User: The target is the archaeal 50S ribosomal protein L30, and the binder is a nanobody, numbered sequentially along the chain shown.
Target sequence: MKIAIVKVRGRRNISPRIAKTLELLNLERTNNCVVIEDTPQNMGMVQVCKDYITYGPIGEKTLFELLRKRGEKGGRKLREVMEEEEIKQATSKIMHEEKVQNFADPVFRLHPPGKGYKNIKKPAPEGDLGRRNEMDSLVKKMM
Starting nanobody, the first reference: QVQLQESGGGLVQPGGSLRLSCAASGTIDTSFFMGWYRQAPGKERELVASIFGGRVVIYAESVEGRFTISRDNVKNTLYLQMNSLKPEDTAMYYCRDQFSQSWGQGTQVTVSS

Modelled complex:
């Protein structure tokens, strides 16, 4: 299953283990987003970083808009170099079997969400950290 | 800044096969996308097949199972193997490099008795 992961906060004294794990996830900057498979290995890394990220399932429609609006490869926006049908088929393949990096740079640089985060120091639903069911709505606010 | 030249088109009977080639010159990013498109008279240009990074392929539904796209990165050549050709496949076929947004001049494929 594909999940989106967003880095929601930074901290000056991040432990080396957490910092390295964020680097391996390509989540070094706040508001960066990645879309990856929920393998046991990936979920283990997510747990290491749980105090800095939010994550959850991403829908195909949301991934399509993410690729179309924010996707880049080789310094170019995907919408400038791929036709909409190609982005649509790439989205479907990513949802089923392919990795984002087969079509685009592995990191989506997003804006802070409209109206901001609730509380970057508390878990969902009271705050923003950890797993959430409404990941599509967060990602849409950050495009 | 990329030059593309298609070849291999022609007249073929229904059920026949053709292999199109697209020779590329200039600077090509082999990690990027190349594809085949076609335009029939009175219709808009449509995707036929694309290849990403030489590995992941996308096909239009109308050609899936009959056409095969491939790429030789050493020769900078894109291929389209077209089998089980139908009259509906009649069109001008164009090669495209998506990164440079370059198009070839096209090669005509005509499938007719």
């Amino acid at each position: 299953m594909k999940i989106a992961i967003v880095k929601v906060r930074g901290r000056r004294n991040i432990s080396p283990r957490i910092a390295k794990t964020l680097e391996l996830l390509n989540l070094e900057r706040t508001n960066n987003c990645v879309v990856i498979e929920d393998t046991p290995q990936n979920m283990g890394m997510v747990q290491v970083c749980k105090d800095y990220i939010t994550y959850g399932p991403i829908g195909e429609k949301t991934l399509f808009e993410l690729l179309r609006k924010r996707g880049e490869k080789g310094g170019r926006k995907l919408r400038e170099v791929m036709e909409e049908e190609e982005i649509k088929q790439a989205t479907s393949k990513i949802m089923h079997e392919e990795k984002v990096q087969n079509f685009a740079d592995p990191v989506f640089r997003l804006h802070p969400p409209g109206k901001g985060y609730k509380n970057i120091k508390k878990p969902a639903p009271e705050g923003d950290l950890g797993r959430r069911n409404e990941m599509d709505s967060l990602v849409k606010k950050m495009m | 800044q990329v030059q593309l030249q298609e070849s291999g088109g022609g007249l073929v009977q229904p059920g026949g096969s053709l292999r199109l080639s697209c020779a590329a010159s200039g600077t090509i990013d082999t990690s990027f996308f190349m594809g085949w498109y076609r335009q029939a008279p009175g219709k808009e240009r449509e995707l036929v097949a694309s290849i990403f990074g030489g590995r992941v392929v996308i096909y239009a539904e109308s050609v899936e199972g009959r056409f095969t796209i491939s790429r030789d990165n050493v020769k900078n050549t894109l291929y389209l193997q077209m089998n089980s050709l139908k009259p509906e496949d009649t069109a001008m076929y164009y090669c495209r490099d998506q990164f440079s947004q370059s198009w070839g001049q096209g090669t005509q494929v005509t499938v007719s008795s």
The structures and the binding outcomes discussed here are all computed from predicted complexes, not measured. The first candidate is F32D/I58V/Y59L/F99L. In the reference, F32 in CDR1 packs against the target's K73 and V81. In CDR2, I58 packs on Q89 and K93, while Y59 only grazes Q89. F99 in CDR3 lies on R76 and hydrogen-bonds to it through its backbone. Is this candidate expected to be affinity-enhancing or affinity-reducing?

Expert: Expected to be reducing, and by a wide margin. The prediction gives no reliable pose, so no new contacts can be read. One plausible factor is F32D, which swaps a nonpolar ring for a charged group beside V81, but four mutations arrive together and none can be singled out. The reference is unchanged.

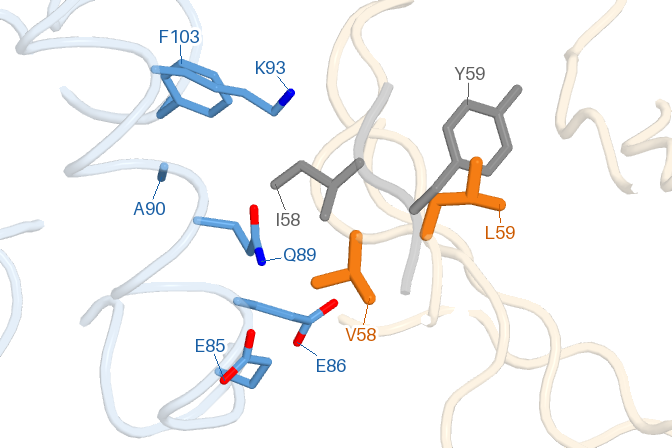
Close-up of I58V and Y59L, with the old side chains gray, the new ones orange, and the target's residues, including E86, Q89 and K93, blue. The close-ups each come from a single predicted structure, whose polar contacts are dashed; the discussion ignores those that don't recur across predictions.

User: Next is a single mutation in CDR1, S31M. The reference's S31 makes only slight contact with the target's K73. If we introduced S31M, should we expect the binder to improve?

Expert: Yes, improvement is expected. Yet M31 shows no steady contact with the target, so the interface doesn't explain the gain. S31M is carried forward, and the reference now has M31.

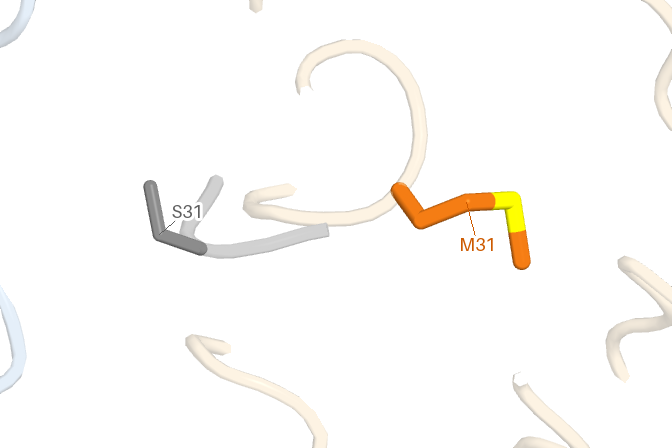
Close-up of S31M, with the old binder laid onto the new pose and no target residue near enough to be drawn.

User: Now F33P, also in CDR1. F33 packs on the target's V81, M82 and F103, a nonpolar patch. Is the F33P variant worth pursuing for binding?

Expert: No, it is predicted to bind worse. P33 keeps only light contact with V81 and E86. Nearby, M31 and Q98 gain backbone hydrogen bonds, to K73 and R76 respectively, and F32 now packs on R76. Against that, the side chains of Q98 and Q101 lose their hydrogen bonds to E86 and to the backbone of E80. A likely reason is that proline is much smaller than phenylalanine and covers less of the nonpolar patch. F33 stays in the reference.

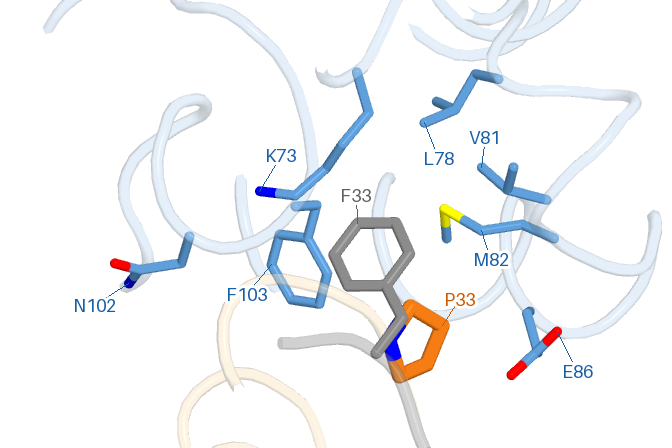
Close-up of F33P beside the target's V81, M82, E86 and F103.

User: The next candidate uses F33P again, but joined to two more mutations: F33P/V56I/Q101R. V56 in CDR2 packs on the target's E98, N102 and F103. Q101 in CDR3 hydrogen-bonds to R76 and to the backbone of E80. How does this variant bind the target compared with the reference?

Expert: It is predicted to bind much more tightly. P33 now packs on V81, and F32 on V81 and R76. I56 keeps all of V56's contacts and adds K93, as a slightly larger nonpolar side chain might. R101 packs along R76 despite their like charges. Since F33P alone was predicted to be harmful, the gain probably depends on V56I, Q101R or the combination, but nothing here separates them. All three mutations enter the reference.

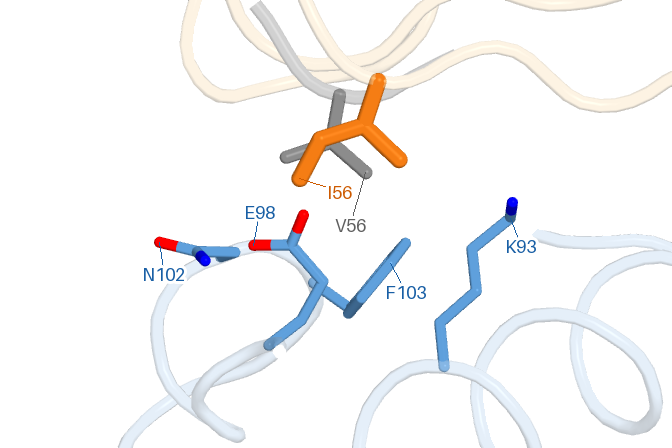
Close-up of V56I beside the target's K93, E98, N102 and F103.

User: With M31, P33, I56 and R101 in place, consider T30D in CDR1. T30 has no steady contact with the target. Is T30D expected to be affinity-enhancing or affinity-reducing?

Expert: Expected to be neither. D30 makes no steady contact either, so a new charge here seems to lie too far from the target to matter. T30 is kept.

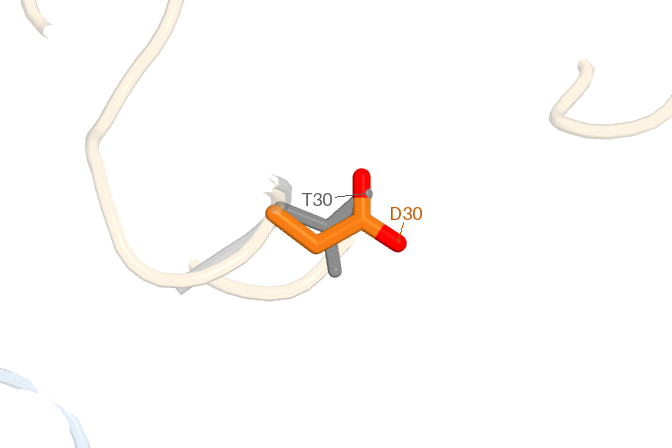
Close-up of T30D, with no target residue near enough to be drawn.

User: Take M31I/I58F/F99D. M31 hydrogen-bonds to the target's K73 through its backbone, I58 packs on E86 and Q89, and F99 makes a backbone hydrogen bond to R76. If we introduced these three, should we expect the binder to improve?

Expert: No, expect a steep decline. That is surprising from the new contacts alone: I31 packs on K73, F58 spreads over E86, Q89, A90, K93 and F103, and D99 adds a salt bridge to R76 while keeping the backbone bond. However, P33 loses V81, Y37 no longer packs on E83, and Q98 loses its hydrogen bond to the backbone of V81. Those losses may contribute, but the contacts don't settle which mutation is to blame. The reference stands.

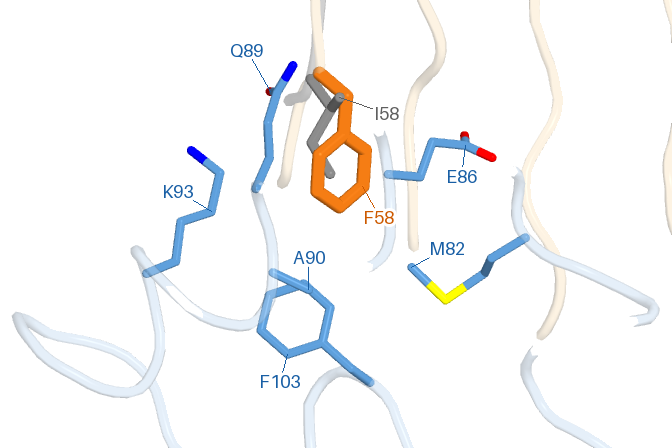
Close-up of I58F beside the target's M82, E86, Q89, A90, K93 and F103.

User: Another group is P33L/S50D/I58T/F99D. P33 packs on V81, S50 in CDR2 hydrogen-bonds to E86, I58 packs on E86 and Q89, and F99 bonds to R76 through its backbone. Is this variant worth pursuing for binding?

Expert: No, it is predicted to bind far worse, and no trustworthy pose emerges. S50D is a reasonable suspect, because it would set a negative charge close to the target's negative E86. With four mutations at once, that remains an inference, and nothing is carried forward.

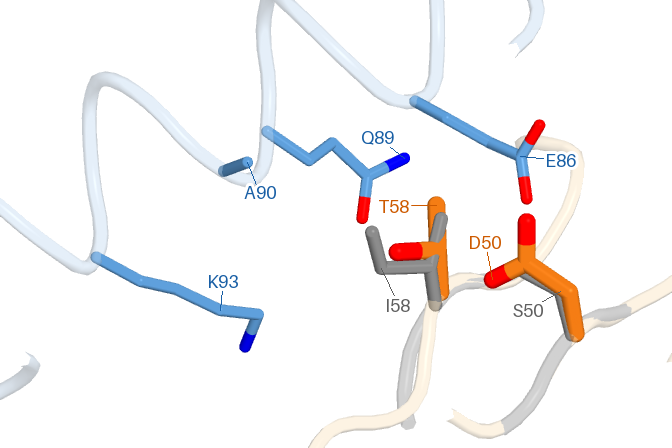
Close-up of S50D and I58T, with the variant laid onto the earlier design's pose, near the target's E86, Q89, A90 and K93.

User: What about F32R/F52L/R55E? F32 packs on the target's K73, R76 and V81. In CDR2, F52 packs on M82 and F103, and R55 forms a salt bridge with E98. How does this variant bind compared with the reference?

Expert: It is predicted to bind much more weakly, again without a dependable pose. Charge offers a likely reason: F32R would bring a positive group towards K73 and R76, and R55E would place a negative one near E98. The share owed to each mutation, F52L included, is unknown. The reference is unchanged.

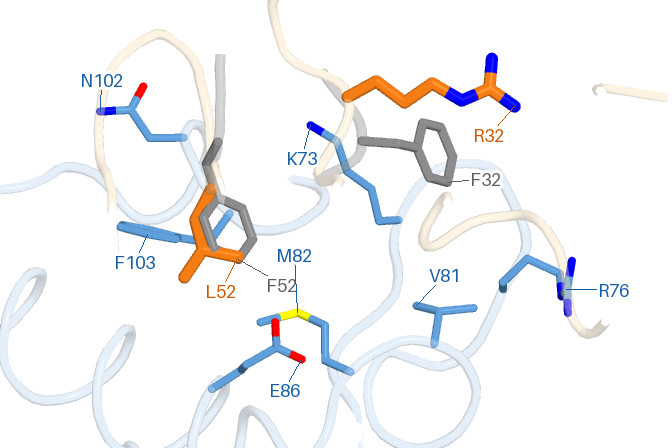
Close-up of F32R and F52L near the target's K73, R76, V81, M82 and F103.

User: F52L comes up again in F52L/R55S/Q98G. F52 and R55 have the contacts just described. Q98 in CDR3 packs on V81, hydrogen-bonds to that residue's backbone, and makes a backbone hydrogen bond to R76. Is this candidate expected to be enhancing or reducing?

Expert: Expected to be reducing. L52 packs on E86, A90 and F103, but S55 has no steady contact, and G98 only brushes R76, E80 and V81. Around them, P33 moves from V81 to M82, Y37 switches its hydrogen bond from E83 to E86, L47 gains E85, and Y59 loses a backbone bond to Q89. The likeliest reason is lost polar contact, since S55 has no charge to pair with E98 and G98 has no side chain to reach V81. The reference keeps F52, R55 and Q98.

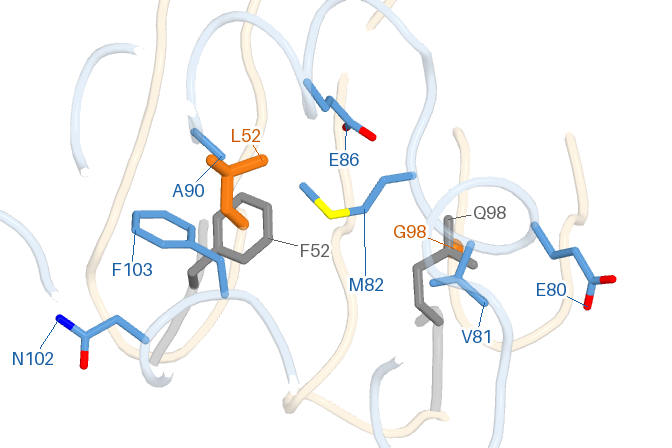
Close-up of F52L and Q98G near the target's V81, M82, E86, A90 and F103.

User: Now F32L/I56T/Y59I/R101N. F32 packs on K73, R76 and V81; I56 on K93, E98, N102 and F103; and R101 on R76. Y59 hydrogen-bonds to Q89 through its backbone. If we introduced these, should we expect the binder to improve?

Expert: No, expect a large decline, with no pose firm enough to interpret. I56T may matter, as threonine is smaller and more polar than isoleucine where the binder meets F103. The other three mutations could matter just as much, and none is kept.

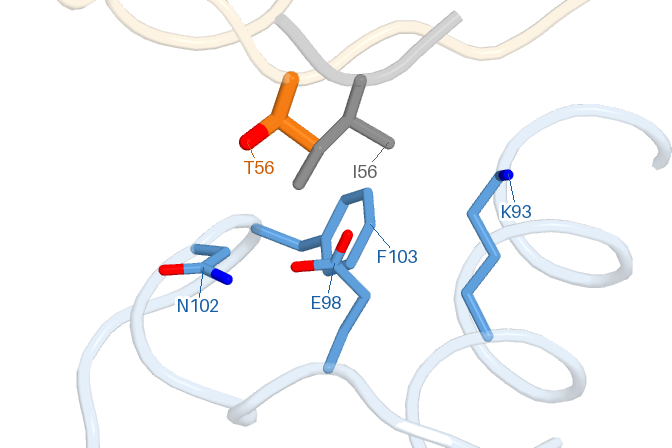
Close-up of I56T beside the target's K93, E98, N102 and F103.

User: Try F99D by itself. F99's steady contact is its backbone hydrogen bond to the target's R76. Is the F99D variant worth pursuing for binding?

Expert: No, it is predicted to bind worse. D99 keeps the backbone bond and adds a salt bridge to R76. R101 forms a salt bridge with E80 but stops packing on R76, F52 gains E86, and P33 loses V81. The contacts don't clearly explain the decline; they show only that an added salt bridge is no guarantee of a better prediction. F99 remains.

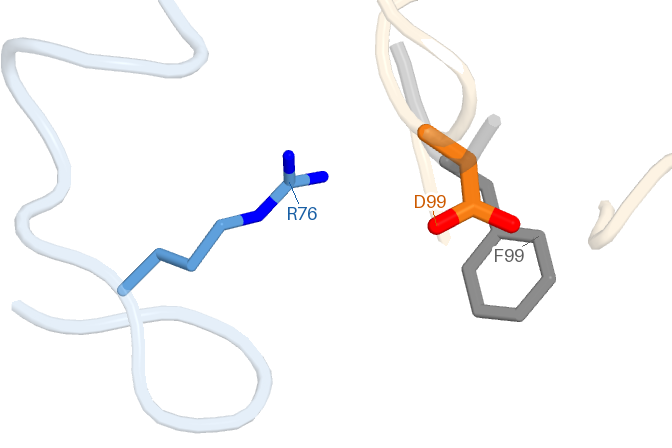
Close-up of F99D beside the target's R76.

User: Next is F32W/F52V/R55N/I58R. The old residues touch K73, R76 and V81 (F32), M82 and F103 (F52), E98 (R55, by salt bridge), and E86 and Q89 (I58). How does this variant bind compared with the reference?

Expert: It is predicted to bind much more weakly, and its pose is too uncertain to give contacts. One likely factor is R55N, which removes the positive charge paired with E98. The result doesn't isolate F32W, so it can't show whether tryptophan alone would be tolerated. The reference stays as it was.

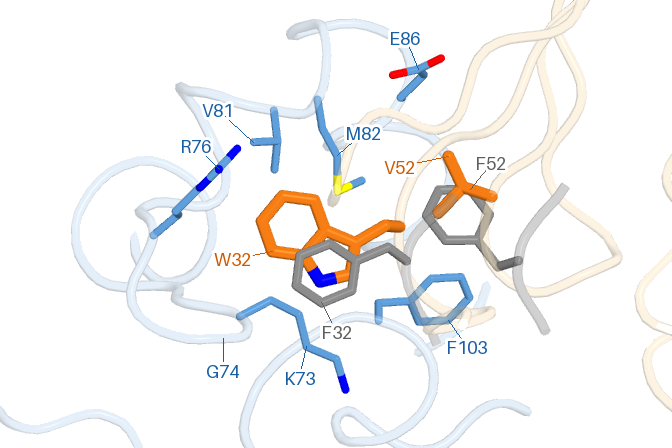
Close-up of F32W and F52V near the target's K73, R76, V81, M82 and F103.

User: Consider P33S/S50D/I58P. P33 packs on V81, S50 hydrogen-bonds to E86, and I58 packs on E86 and Q89. Is this candidate expected to be enhancing or reducing?

Expert: Expected to be strongly reducing, with no clear pose. S50D again brings a negative charge towards E86, so repulsion is a fair guess. P33S and I58P also change the nonpolar contacts, which leaves the cause shared or unknown. No mutation is adopted.

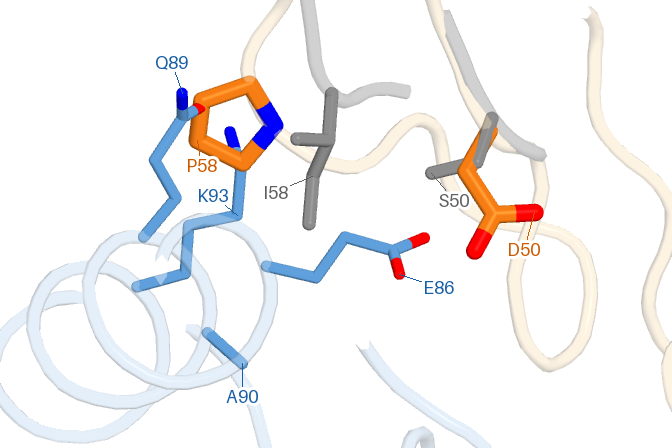
Close-up of S50D and I58P, with the variant laid onto the earlier design's pose, near the target's E86, Q89, A90 and K93.

User: I56R is a single mutation in CDR2. I56 packs on the target's K93, E98, N102 and F103. If we introduced I56R, should we expect the binder to improve?

Expert: No, expect a marked decline. The pose is no longer reliable, but here the predicted loss belongs to one mutation. Arginine could in principle pair with E98, yet it would also put a positive charge near K93 and a polar group against F103, which probably suits the site poorly. I56 is retained.

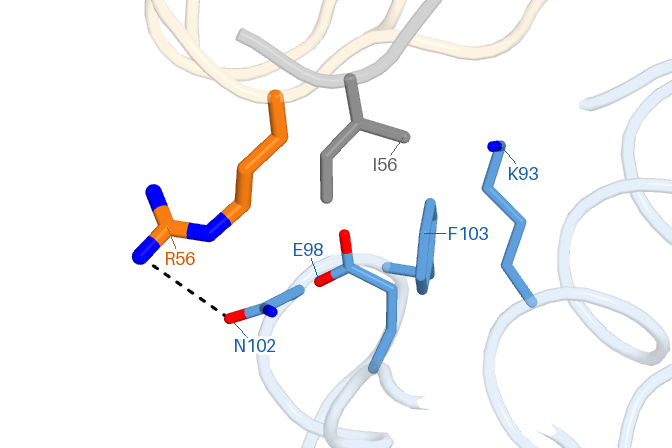
Close-up of I56R beside the target's K93, E98, N102 and F103.

User: Then R55N/V57Q/Q98D. R55 has its salt bridge with E98, V57 barely reaches K93, and Q98 contacts V81 and R76, including a side-chain hydrogen bond to the backbone of V81. Is this variant worth pursuing for binding?

Expert: No, it is predicted to bind far worse. N55 has no steady contact, Q57 touches K93 as lightly as V57 did, and D98 packs on V81 and M82 with its negative charge close to E86. P33, Y37, L47 and Y59 shift just as they did with F52L/R55S/Q98G. Losing the E98 salt bridge and adding a like charge near E86 are both plausible causes. The reference is unchanged.

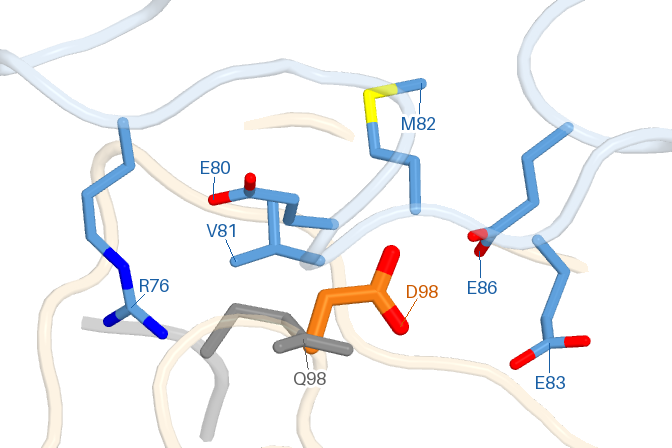
Close-up of Q98D near the target's R76, V81, M82, E83 and E86.

User: Here is a largely nonpolar set: F52L/I58L/Q98V/F99M. F52 packs on M82 and F103, I58 on E86 and Q89, Q98 bonds to R76 and V81, and F99 has its backbone bond to R76. How does it bind compared with the reference?

Expert: It is predicted to bind much more weakly, and no confident arrangement is found. Q98V may contribute, because valine's side chain cannot replace glutamine's hydrogen bond to the backbone of V81. The other mutations can't be cleared or blamed, and the reference still holds.

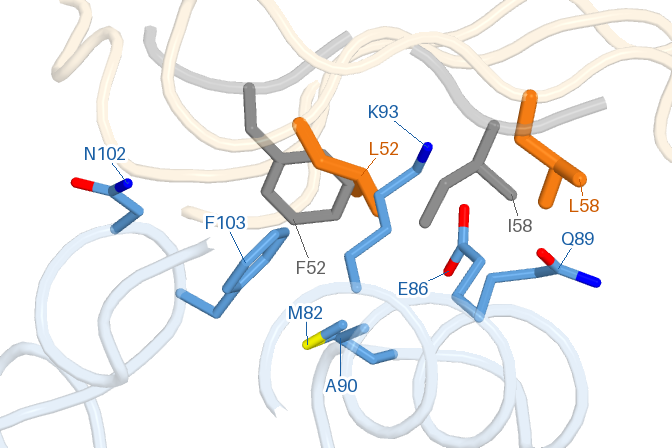
Close-up of F52L and I58L near the target's M82, E86, Q89, A90, K93 and F103.

User: Now M31I/F32Y/F52L/I58F. M31 makes a backbone hydrogen bond to K73, F32 packs on K73, R76 and V81, F52 on M82 and F103, and I58 on E86 and Q89. Is this candidate expected to be enhancing or reducing?

Expert: Expected to be enhancing. Y32 keeps F32's packing and its side chain adds hydrogen bonds to the backbone of K73 and G74. F58 covers M82, E86, Q89, A90, K93 and F103. I31 only skims K73 and G74, and L52 keeps F103 alone. P33 trades V81 for M82 and E86, V57 gains a backbone bond to K93, and I56 gives up E98 and N102. The likely benefit is a polar group on Y32 and a broad aromatic ring at 58, though the four mutations aren't separated. All four join the reference.

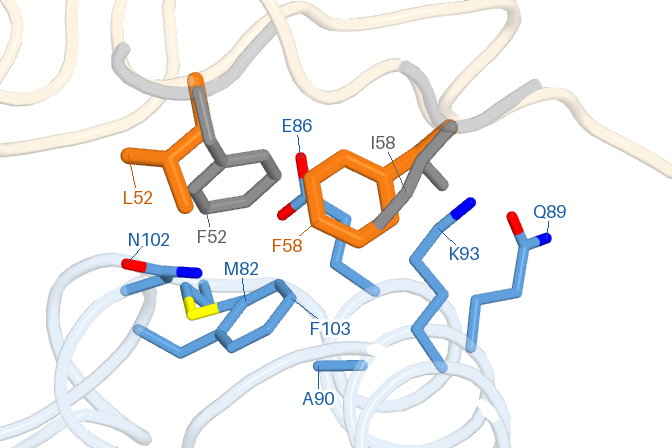
Close-up of F52L and I58F near the target's M82, E86, Q89, A90, K93 and F103.

User: From that reference, take L52F/F58H/F99V. L52 packs on F103, F58 has the broad contacts just listed, and F99 keeps its backbone bond to R76. If we introduced these, should we expect the binder to improve?

Expert: No, expect a severe decline. F52 regains M82 and adds E86, and V99 packs on R76, but H58 retains only E86 and Q89. The backbone bonds from 98 and 99 to R76 disappear, and P33 loses E86. New contacts from I56 to N102 and from R96 to E83, a salt bridge, don't make up for this in the prediction. Histidine's smaller, more polar ring is a likely part of the reason. The reference keeps L52, F58 and F99.

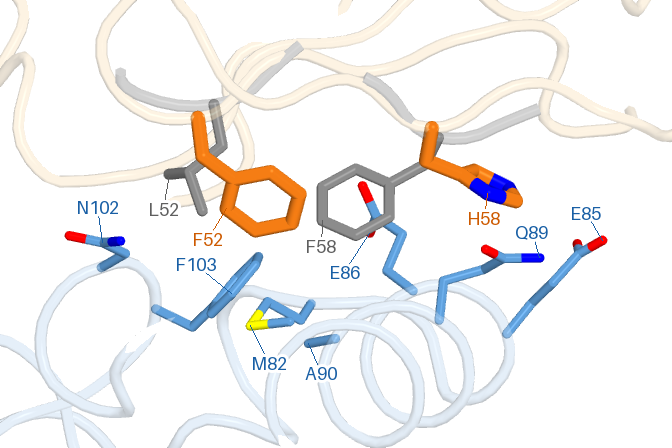
Close-up of L52F and F58H near the target's M82, E86, Q89, A90 and F103.

User: Which design is the overall best, and what does this target want from a binder?

Expert: The best is the reference carrying S31I, F32Y, F33P, F52L, V56I, I58F and Q101R relative to the start, and it is predicted to bind far better than that start.
Final nanobody: QVQLQESGGGLVQPGGSLRLSCAASGTIDTIYPMGWYRQAPGKERELVASILGGRIVFYAESVEGRFTISRDNVKNTLYLQMNSLKPEDTAMYYCRDQFSRSWGQGTQVTVSS

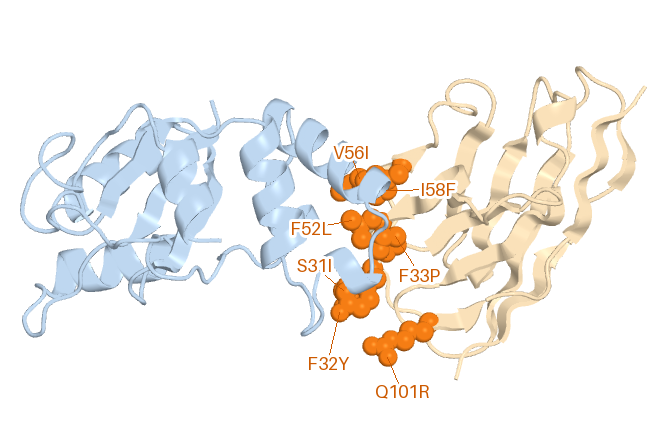
The whole final complex, with the target pale blue, the binder pale orange, and the side chains that differ from the start shown as orange spheres.

The predictions favor a binder that covers the target's nonpolar patch, V81, M82, A90 and F103, while respecting the charges around it. At 58, a large aromatic side chain has the broadest contacts. Phenylalanine appears in the best design, though it also sat in one failed group with F99D. At 32, phenylalanine and tyrosine both serve, and tyrosine adds hydrogen bonds to K73 and G74. At 56, keep a nonpolar, branched side chain: arginine alone was predicted to be very harmful, and threonine failed within a group.

Polar partners matter too. S50 bonds to E86, R55 pairs with E98, and Q98 lies between R76 and V81. Every group that replaced one of them was predicted to be worse, though never in isolation. At 99, keep phenylalanine: aspartate alone lowered the prediction, and no replacement tried there helped.

Some positions depend on context. P33 looked harmful alone but belongs to the best design, and 52 accepts phenylalanine or leucine depending on its neighbors. R101 arrived only with other mutations, so its own value is unproven. Position 31 favors methionine or isoleucine over serine for reasons the contacts don't show, and T30D changed nothing.

Above all, avoid negative charge near E86 and E98, positive charge near K73, R76 and K93 unless the prediction supports it, as it does for R101, and small or polar replacements over the nonpolar patch.